Substitutions in a nanobody against a Bacteroidota tRNA_anti-like protein

The target was a tRNA_anti-like protein from Bacteroidota, possibly a single domain of it. Its site comprised strands bearing K45, P54, L56, Y73 and F102, loops bearing F47, A50, K51, A52, Y63 and K103, and a helical patch of E75, D76 and R79.

Target sequence: MKYILSLVLLCSFSFSRAQQSVKLEDIASHVGDSVTVTGKVYGMKYFESAKAAPTLINIGAAYPNQLLTVVIYGEDRKRLELDPEKTFADADLSVTGKVELFKGKPQIVVTNKSQLSVLPAKKD

Starting nanobody, 120 residues: QVQLQESGGGLVQPGGSLRLSCTASESLDNFNSMGWYRQISGKERELVARILIGRGSTDYSDSVKGRFTITRDNTKNTVYLQMNSLKRGDTAVYYCNAETIDGWSETDIWGQGTQVTVSS

Co-folded model of the target and the binder:
């Protein structure tokens, strides 16, 4: 007796509806939303000795005037083998994630490489 | 000034339980990390349990995994350490820690410590 195995592969690709592209200057109106936003890197610092060991990346302006902070925790930096200081310097960074507030300032926490894309810096 | 107020320490028999509380003077969402450290007499202060506030991940020392649980209650600005199946080796001063990073500066805040003594 032969069984015909009809493997119906349910390709449940979640259609990704949520990541709306927003302008960097509008980011503060999207707290709680998952967005994609692009902006120029103006500075970054790795707080390696801190307990969270975060890397902070200021987008749109230097501290304290940044429009967005991208946060990479040390555990994720290590797991993903990121080198932000080499990869993101002097570039436009495209970031996808949930917009949160930290001390009243917009941030996006990055836990996966898919949340980041590096674009060439614009030149005038 | 951010302040941390610890409570819940005391004397307990082996196998018993305690719950430590740490109440912050401001929202827990203003910290990057909160956790519990302990100093066993004659040793350096060591991690017990930590939560990365924005990430949501937890980290435990191997000596307490499965027995201790860190949790938080944002409505009370409080972090808890539930300590079950206590052993004599858990006797220590337990310290709450909170860490925040503000621009280019990190600030590390410690509580006063609370004594936990496991003895019969």
């Amino acid at each position: 007796m032969k069984y015909i195995l009809s493997l119906v592969l349910l390709c449940s690709f979640s259609f990704s509806r949520a990541q709306q592209s927003v302008k960097l200057e509008d980011i503060a109106s999207h707290v709680g939303d998952s967005v994609t936003v692009t902006g120029k890197v103006y500075g970054m610092k790795y707080f390696e000795s801190a307990k969270a060991a975060p890397t902070l990346i200021n987008i749109g302006a230097a501290y304290p005037n940044q429009l967005l902070t991208v946060v990479i925790y040390g555990e994720d930096r290590k797991r993903l083998e990121l080198d932000p200081e080499k990869t993101f310097a002097d570039a436009d960074l495209s970031v996808t994630g949930k917009v949160e507030l930290f001390k009243g300032k917009p941030q996006i926490v990055v836990t996966n490489k898919s949340q980041l894309s590096v674009l060439p810096a614009k030149k005038d | 000034q951010v302040q941390l107020q610890e409570s819940g320490g005391g004397l307990v028999q082996p196998g018993g339980s305690l719950r430590l509380s740490c109440t912050a003077s401001e929202s827990l969402d203003n910290f990057n990390s909160m956790g519990w450290y302990r100093q066993i007499s004659g040793k350096e202060r060591e991690l017990v349990a930590r939560i990365l506030i924005g990430r949501g991940s937890t980290d435990y020392s191997d000596s307490v995994k499965g027995r201790f649980t860190i949790t938080r209650d944002n409505t009370k600005n409080t972090v808890y350490l539930q300590m079950n199946s206590l052993k004599r080796g858990d006797t220590a001063v337990y310290y709450c820690n909170a860490e925040t990073i503000d621009g280019w500066s990190e600030t590390d805040i410690w509580g006063q410590g609370t004594q936990v003594t496991v003895s019969s």

All structures and binding effects were computed, and none was measured. Numbering runs sequentially along each chain, without an antibody scheme. Each step altered the nanobody and was compared with the parent sequence, the best design up to that point.

The first step was G103->A in CDR3, where the glycine grazed target F47, L56 and Y63. It was predicted to be neutral, and the parent sequence stayed. Alanine only brushed target Y63, so the methyl group apparently added little.

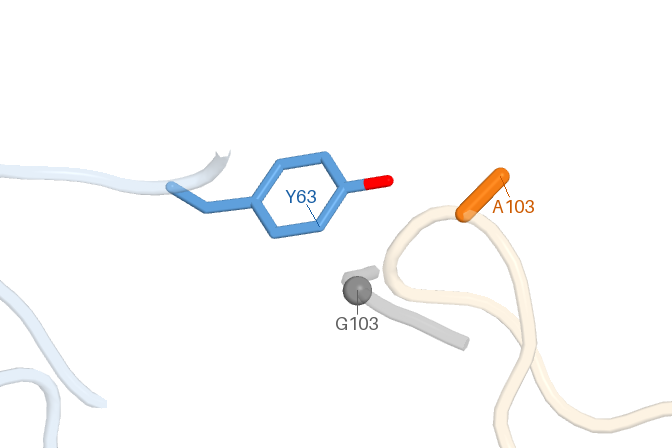
G103->A beside target Y63, with the old side chain gray, the new one orange and the target blue. In every panel, a dashed line is a polar contact in that particular model; only those that persist from model to model count as bonds in the text.

Step 2 was F31->Y + S33->R + G103->L. In CDR1, F31 lay lightly against target F102 and S33 against target K51 and A52, while G103 still made its glancing contacts. The variant scored far below the parent sequence. No reliable binding pose emerged. Crowding, or arginine approaching a lysine, may have contributed.

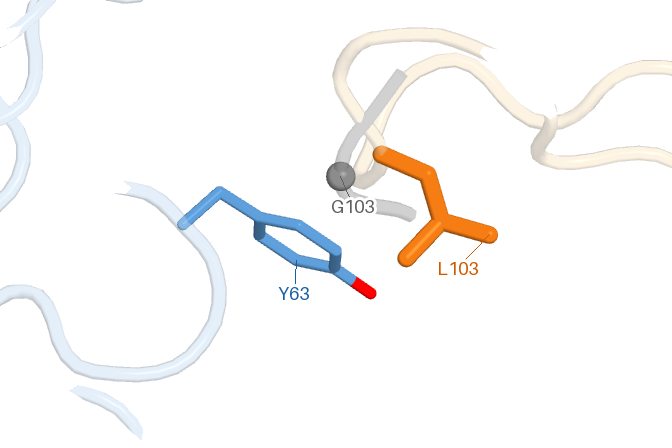
G103->L with target Y63.

Step 3, T100->S, changed a CDR3 threonine that hydrogen-bonded to and rested on target K103. Predicted affinity rose, and this became the parent sequence. Serine kept the hydrogen bond without the packing, and binder E106 eased off target A50. The hydroxyl seemed to be the useful part, though these contacts did not explain the gain.

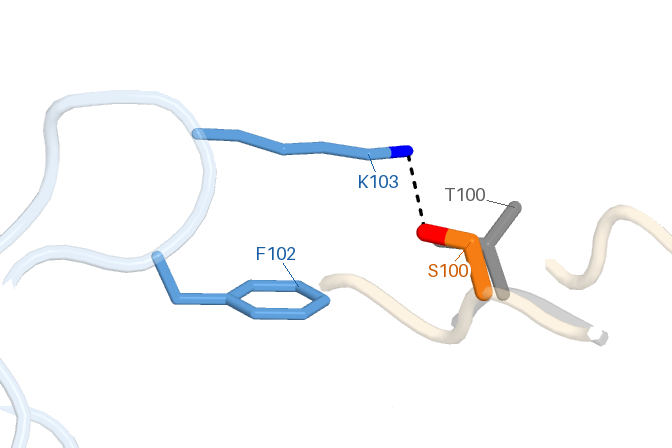
T100->S with target F102 and K103.

Step 4 combined L52->M + S57->A + S100->K. In CDR2, L52 packed against target A52, Y73 and E75, and S57 hydrogen-bonded to that E75; S100 bonded to target K103. The modelled interface deteriorated sharply. Methionine retained only target A52, alanine lost steady contact, and lysine barely reached target K103. Neighbouring binder residues gained hydrogen bonds to that K103, which apparently could not offset the loosened CDR2.

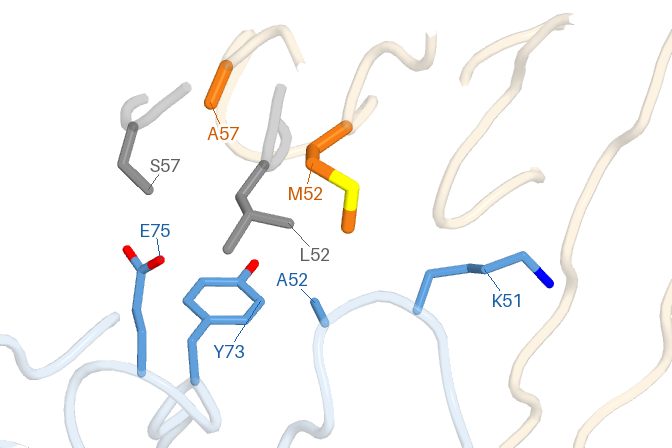
L52->M + S57->A with target A52, Y73 and E75.

Next came R55->V + S57->H + D108->W. R55 in CDR2 formed salt bridges with target E75 and D76, S57 bonded to the same E75, and D108 in CDR3 paired with target K51. The combination was predicted to be strongly deleterious. It could not be placed convincingly on the target, plausibly because charge pairs were removed on both sides of the site.

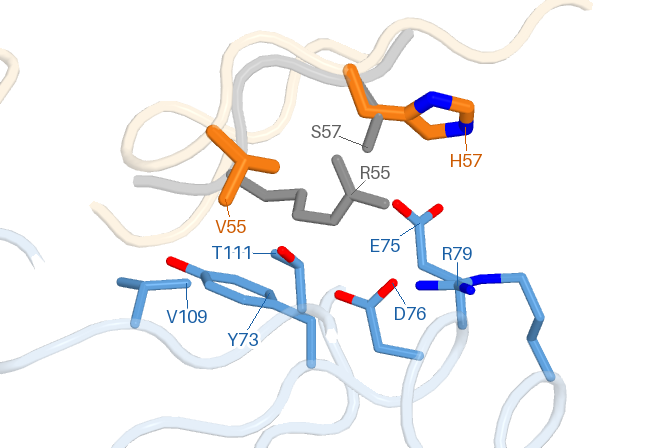
R55->V + S57->H laid onto the parent pose, with target Y73, E75, D76 and R79.

Step 6 was E99->F + E106->G in CDR3. E99 lay against target A50 and K51 and hydrogen-bonded to the backbone of target K51 and A52; E106 skimmed target F47. Predicted affinity fell steeply. The pose became uncertain, perhaps because phenylalanine cannot accept those hydrogen bonds, although glycine could also have loosened the loop.

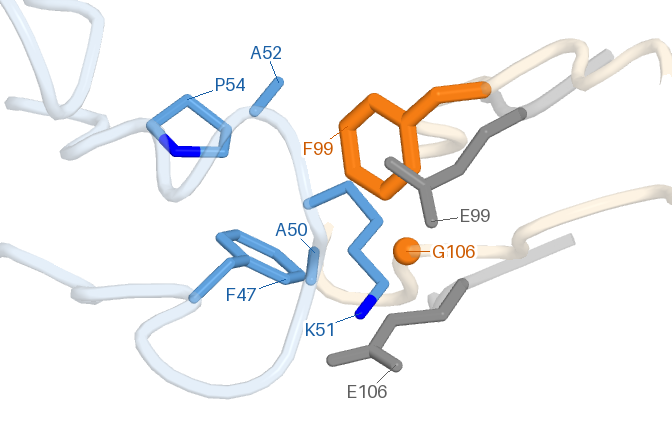
E99->F + E106->G with target F47, A50, K51 and A52.

Step 7 made G54->L + G103->S + W104->L. The backbone of G54 in CDR2 bonded to target Y73, G103 remained peripheral, and W104 in CDR3 leaned on target K45 and Y63. The result scored well below the parent sequence. With no dependable pose, added bulk at 54 and the missing indole at 104 were both possible causes.

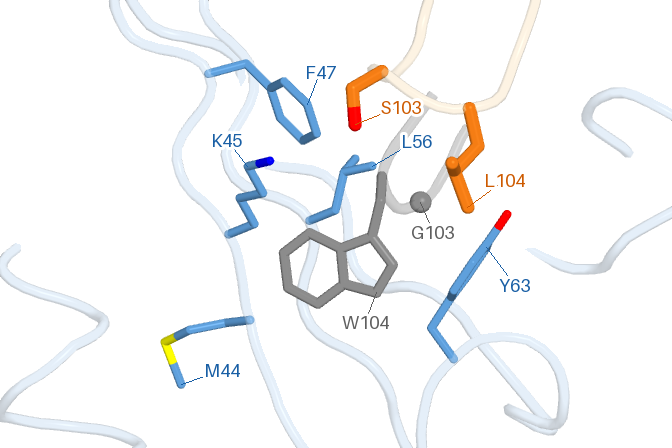
W104->L + G103->S laid onto the parent pose, with target K45, F47 and Y63.

Step 8, D102->N + G103->D, moved a negative charge along CDR3. Binder D102 had packed on target F102 and K103 and formed a salt bridge with the latter, beside the lightly engaged G103. Predicted affinity fell. The new aspartate bonded to target N58 and lay against target Y63, but asparagine only grazed target F47, L56 and Y63. The new contacts probably did not repay the lost salt bridge.

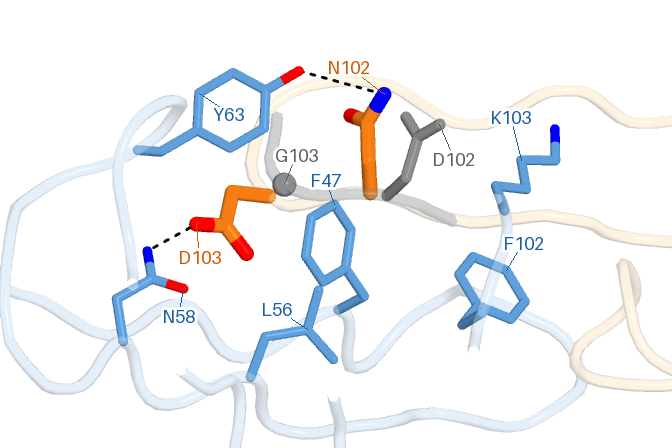
D102->N + G103->D with target N58, Y63, F102 and K103.

Step 9 was N32->W, at a CDR1 asparagine that rested on target F102. It was predicted to be highly damaging. Tryptophan nevertheless reached target F47, A50, P54 and F102, so the contacts alone gave no explanation.

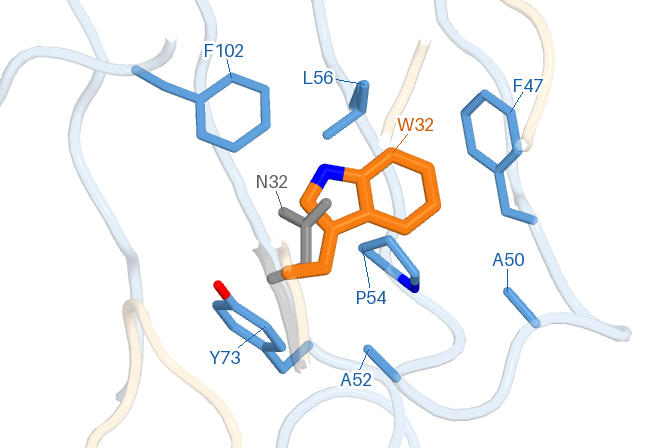
N32->W with target F47, A50, P54 and F102.

In step 10, L52->H + G54->L replaced the leucine lying on target A52, Y73 and E75 and the glycine bonded to target Y73. The variant ranked far beneath the parent sequence in the predictions. No trustworthy pose was found. Leucine at 54 had now appeared in two such variants, suggesting limited room, but never by itself.

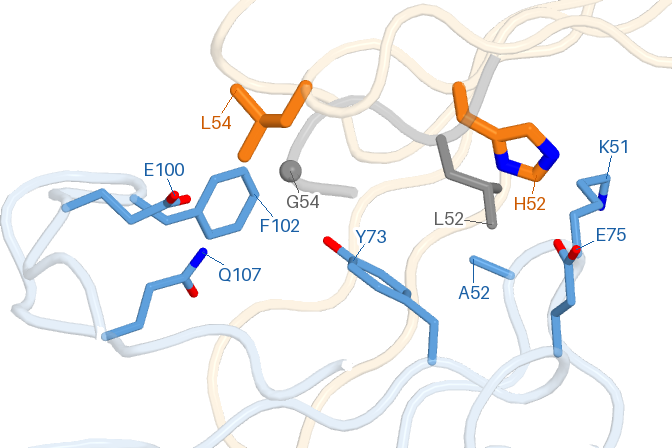
L52->H + G54->L with target A52, Y73 and E75.

Step 11 was R55->K. Besides its two salt bridges, the arginine packed against target Y73, D76 and T111 and sat near the like charge of target R79. Predicted affinity dropped sharply. Lysine kept both bridges but no longer packed on target D76. Charge alone seemed insufficient, and the broad, flat guanidinium group may have fitted the patch better.

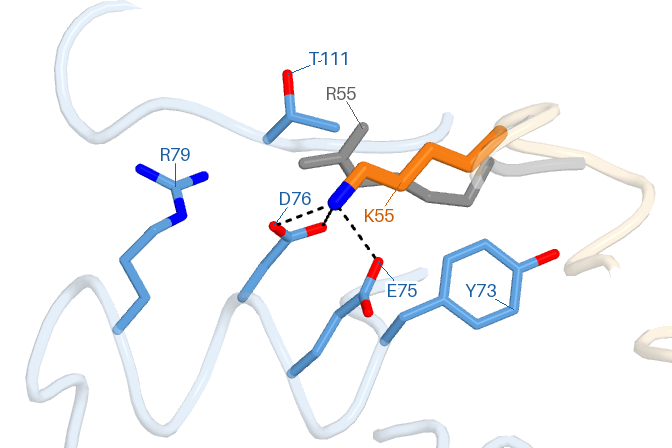
R55->K with target Y73, E75, D76 and T111.

Step 12 made E99->F alone, replacing the glutamate bonded to the backbone of target K51 and A52. This was predicted to be severely deleterious. The pose was again unresolved, so this substitution sufficed to reproduce the loss in step 6. The target loop probably needed a polar acceptor here.

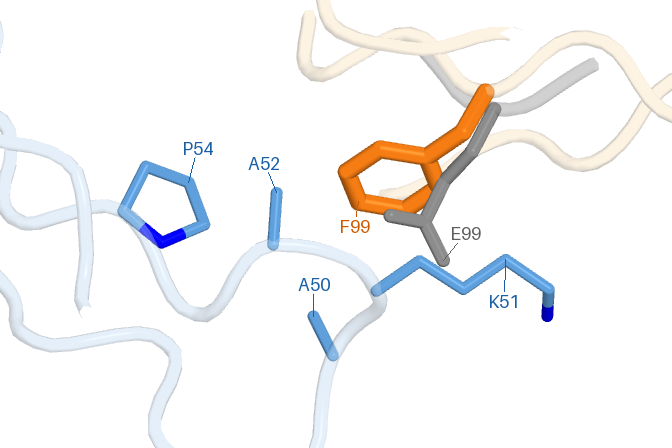
E99->F with target A50, K51 and A52.

Step 13 was G54->S + E106->I + T107->E. G54 bonded to target Y73 through its backbone, E106 hardly met target F47, and T107 in CDR3 had no lasting contact. The modelled interface improved, and all three were carried forward. Serine hydrogen-bonded to target Y73, isoleucine settled on target F47 and A50, and glutamate just reached target K103. A nonpolar side chain plausibly suited that F47 surface, but no substitution was isolated.

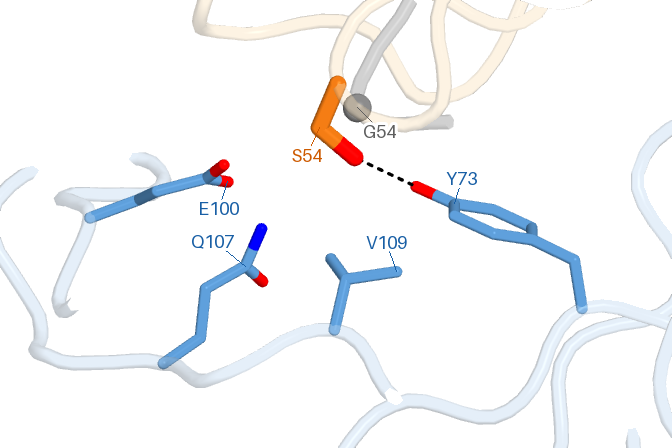
G54->S with target Y73, E100 and V109.

Step 14, S100->L, replaced the serine hydrogen-bonded to target K103. The variant scored far below its parent sequence. Leucine only brushed target F102 and K103, and binder S54 switched from target Y73 to target E100. With the threonine and lysine variants, this suggested a preference for a small hydroxyl side chain.

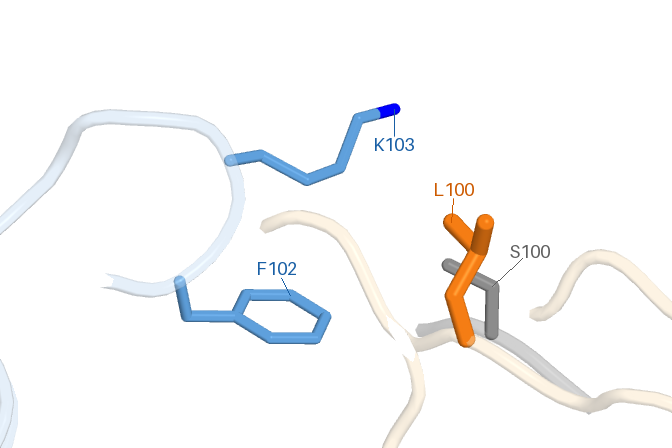
S100->L with target F102 and K103.

Step 15 paired L52->P + I101->V. L52 still covered target A52, Y73 and E75, and I101 in CDR3 sat on target F47, A50 and P54. The modelled interface deteriorated greatly. Proline made no stable contact, valine lost target A50, and binder R55 lost its bridge to target E75. Proline may have distorted CDR2, though the shorter valine could have shared the blame.

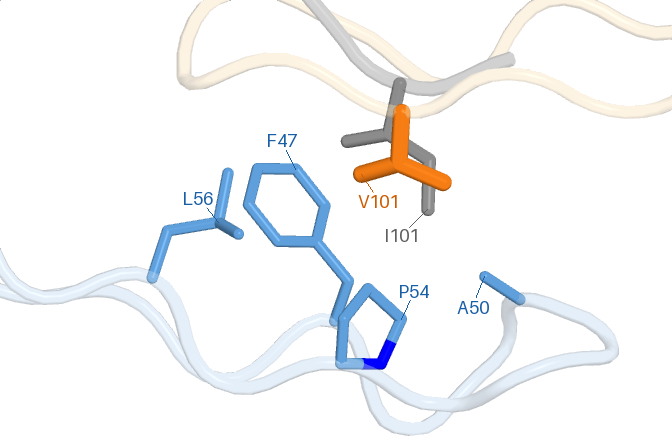
I101->V with target F47, A50 and P54.

Step 16 was N30->L + S57->N. N30 in CDR1 lay against target K103, and S57 bonded to target E75. The pair was predicted to be very damaging. No credible pose remained to show why. Every replacement of S57 had accompanied a large loss, but always alongside other substitutions.

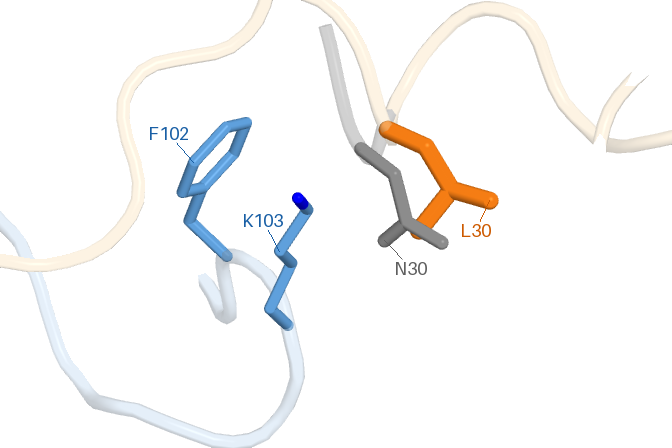
N30->L with target F102 and K103.

Step 17 was N32->W + L52->I, changing the asparagine on target F102 and the leucine on target A52, Y73 and E75. It was predicted to be advantageous and became the parent sequence. Tryptophan spanned target F47, A50, P54, Y73 and F102, while isoleucine kept target A52 and Y73. Binder I101 shifted from target A50 and P54 to target F102 and gained a backbone bond to target K103. The contrast with step 9 suggested that tryptophan needed suitable neighbours, supplied by I52, the step 13 substitutions or both.

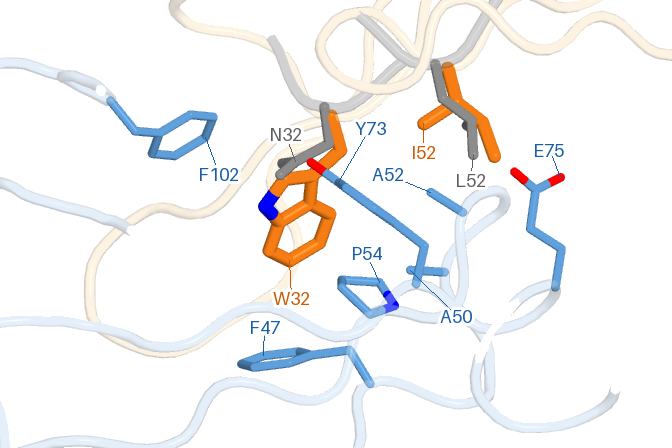
N32->W + L52->I with target F47, P54, Y73 and F102.

Step 18 was N30->F + I101->L. N30 packed on target K103 and bonded to its backbone, while I101 touched target F47, F102 and K103. The pair was predicted to be tolerated, scoring about level, and the parent sequence was retained. Phenylalanine kept the packing without the hydrogen bond, and leucine added target L56, so gains and losses may have balanced.

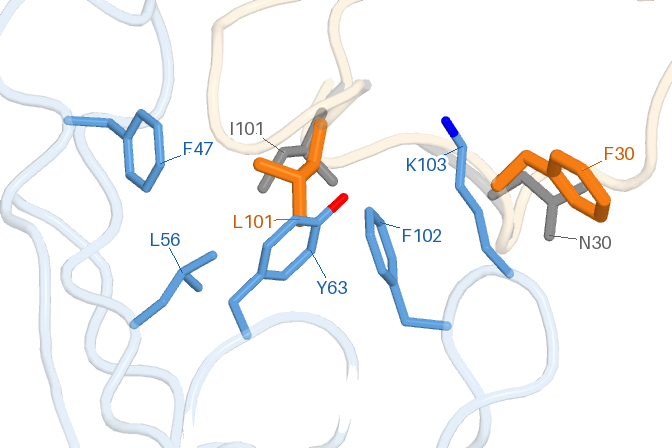
I101->L + N30->F with target F47, L56, F102 and K103.

The best design was that of step 17, carrying N32->W + L52->I + G54->S + T100->S + E106->I + T107->E. It scored far above the start, with a confidently predicted interface.

Final sequence: QVQLQESGGGLVQPGGSLRLSCTASESLDNFWSMGWYRQISGKERELVARIIISRGSTDYSDSVKGRFTITRDNTKNTVYLQMNSLKRGDTAVYYCNAESIDGWSIEDIWGQGTQVTVSS

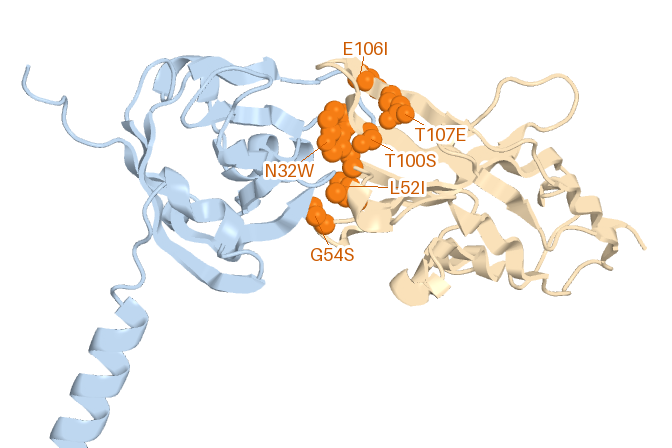
The final complex, with the target pale blue, the binder pale orange and the substituted side chains as orange spheres.

Overall, the predictions favored nonpolar cover for target F47, A50, P54, Y73 and F102, from binder W32 in a suitable setting, I52, I106 and isoleucine or leucine at 101. Binder W104 extended this cover to target K45, L56 and Y63. Around that core they favored arginine at binder 55 for target E75 and D76, and glutamate at 99, joined by D108, for target K51. Binder E107 paired with target K103. Serine was preferred at binder 100, although its hydrogen bond was not evident in the final model, and serines at 54 and 57 bonded to target Y73 and E75.

The clearest things to avoid were lysine at binder 55, phenylalanine at 99, leucine at 100 and tryptophan at 32 without supporting changes. Leucine at 54, proline at 52 and replacement of S57 or D102 were disfavored only in combinations, so their individual costs remained uncertain.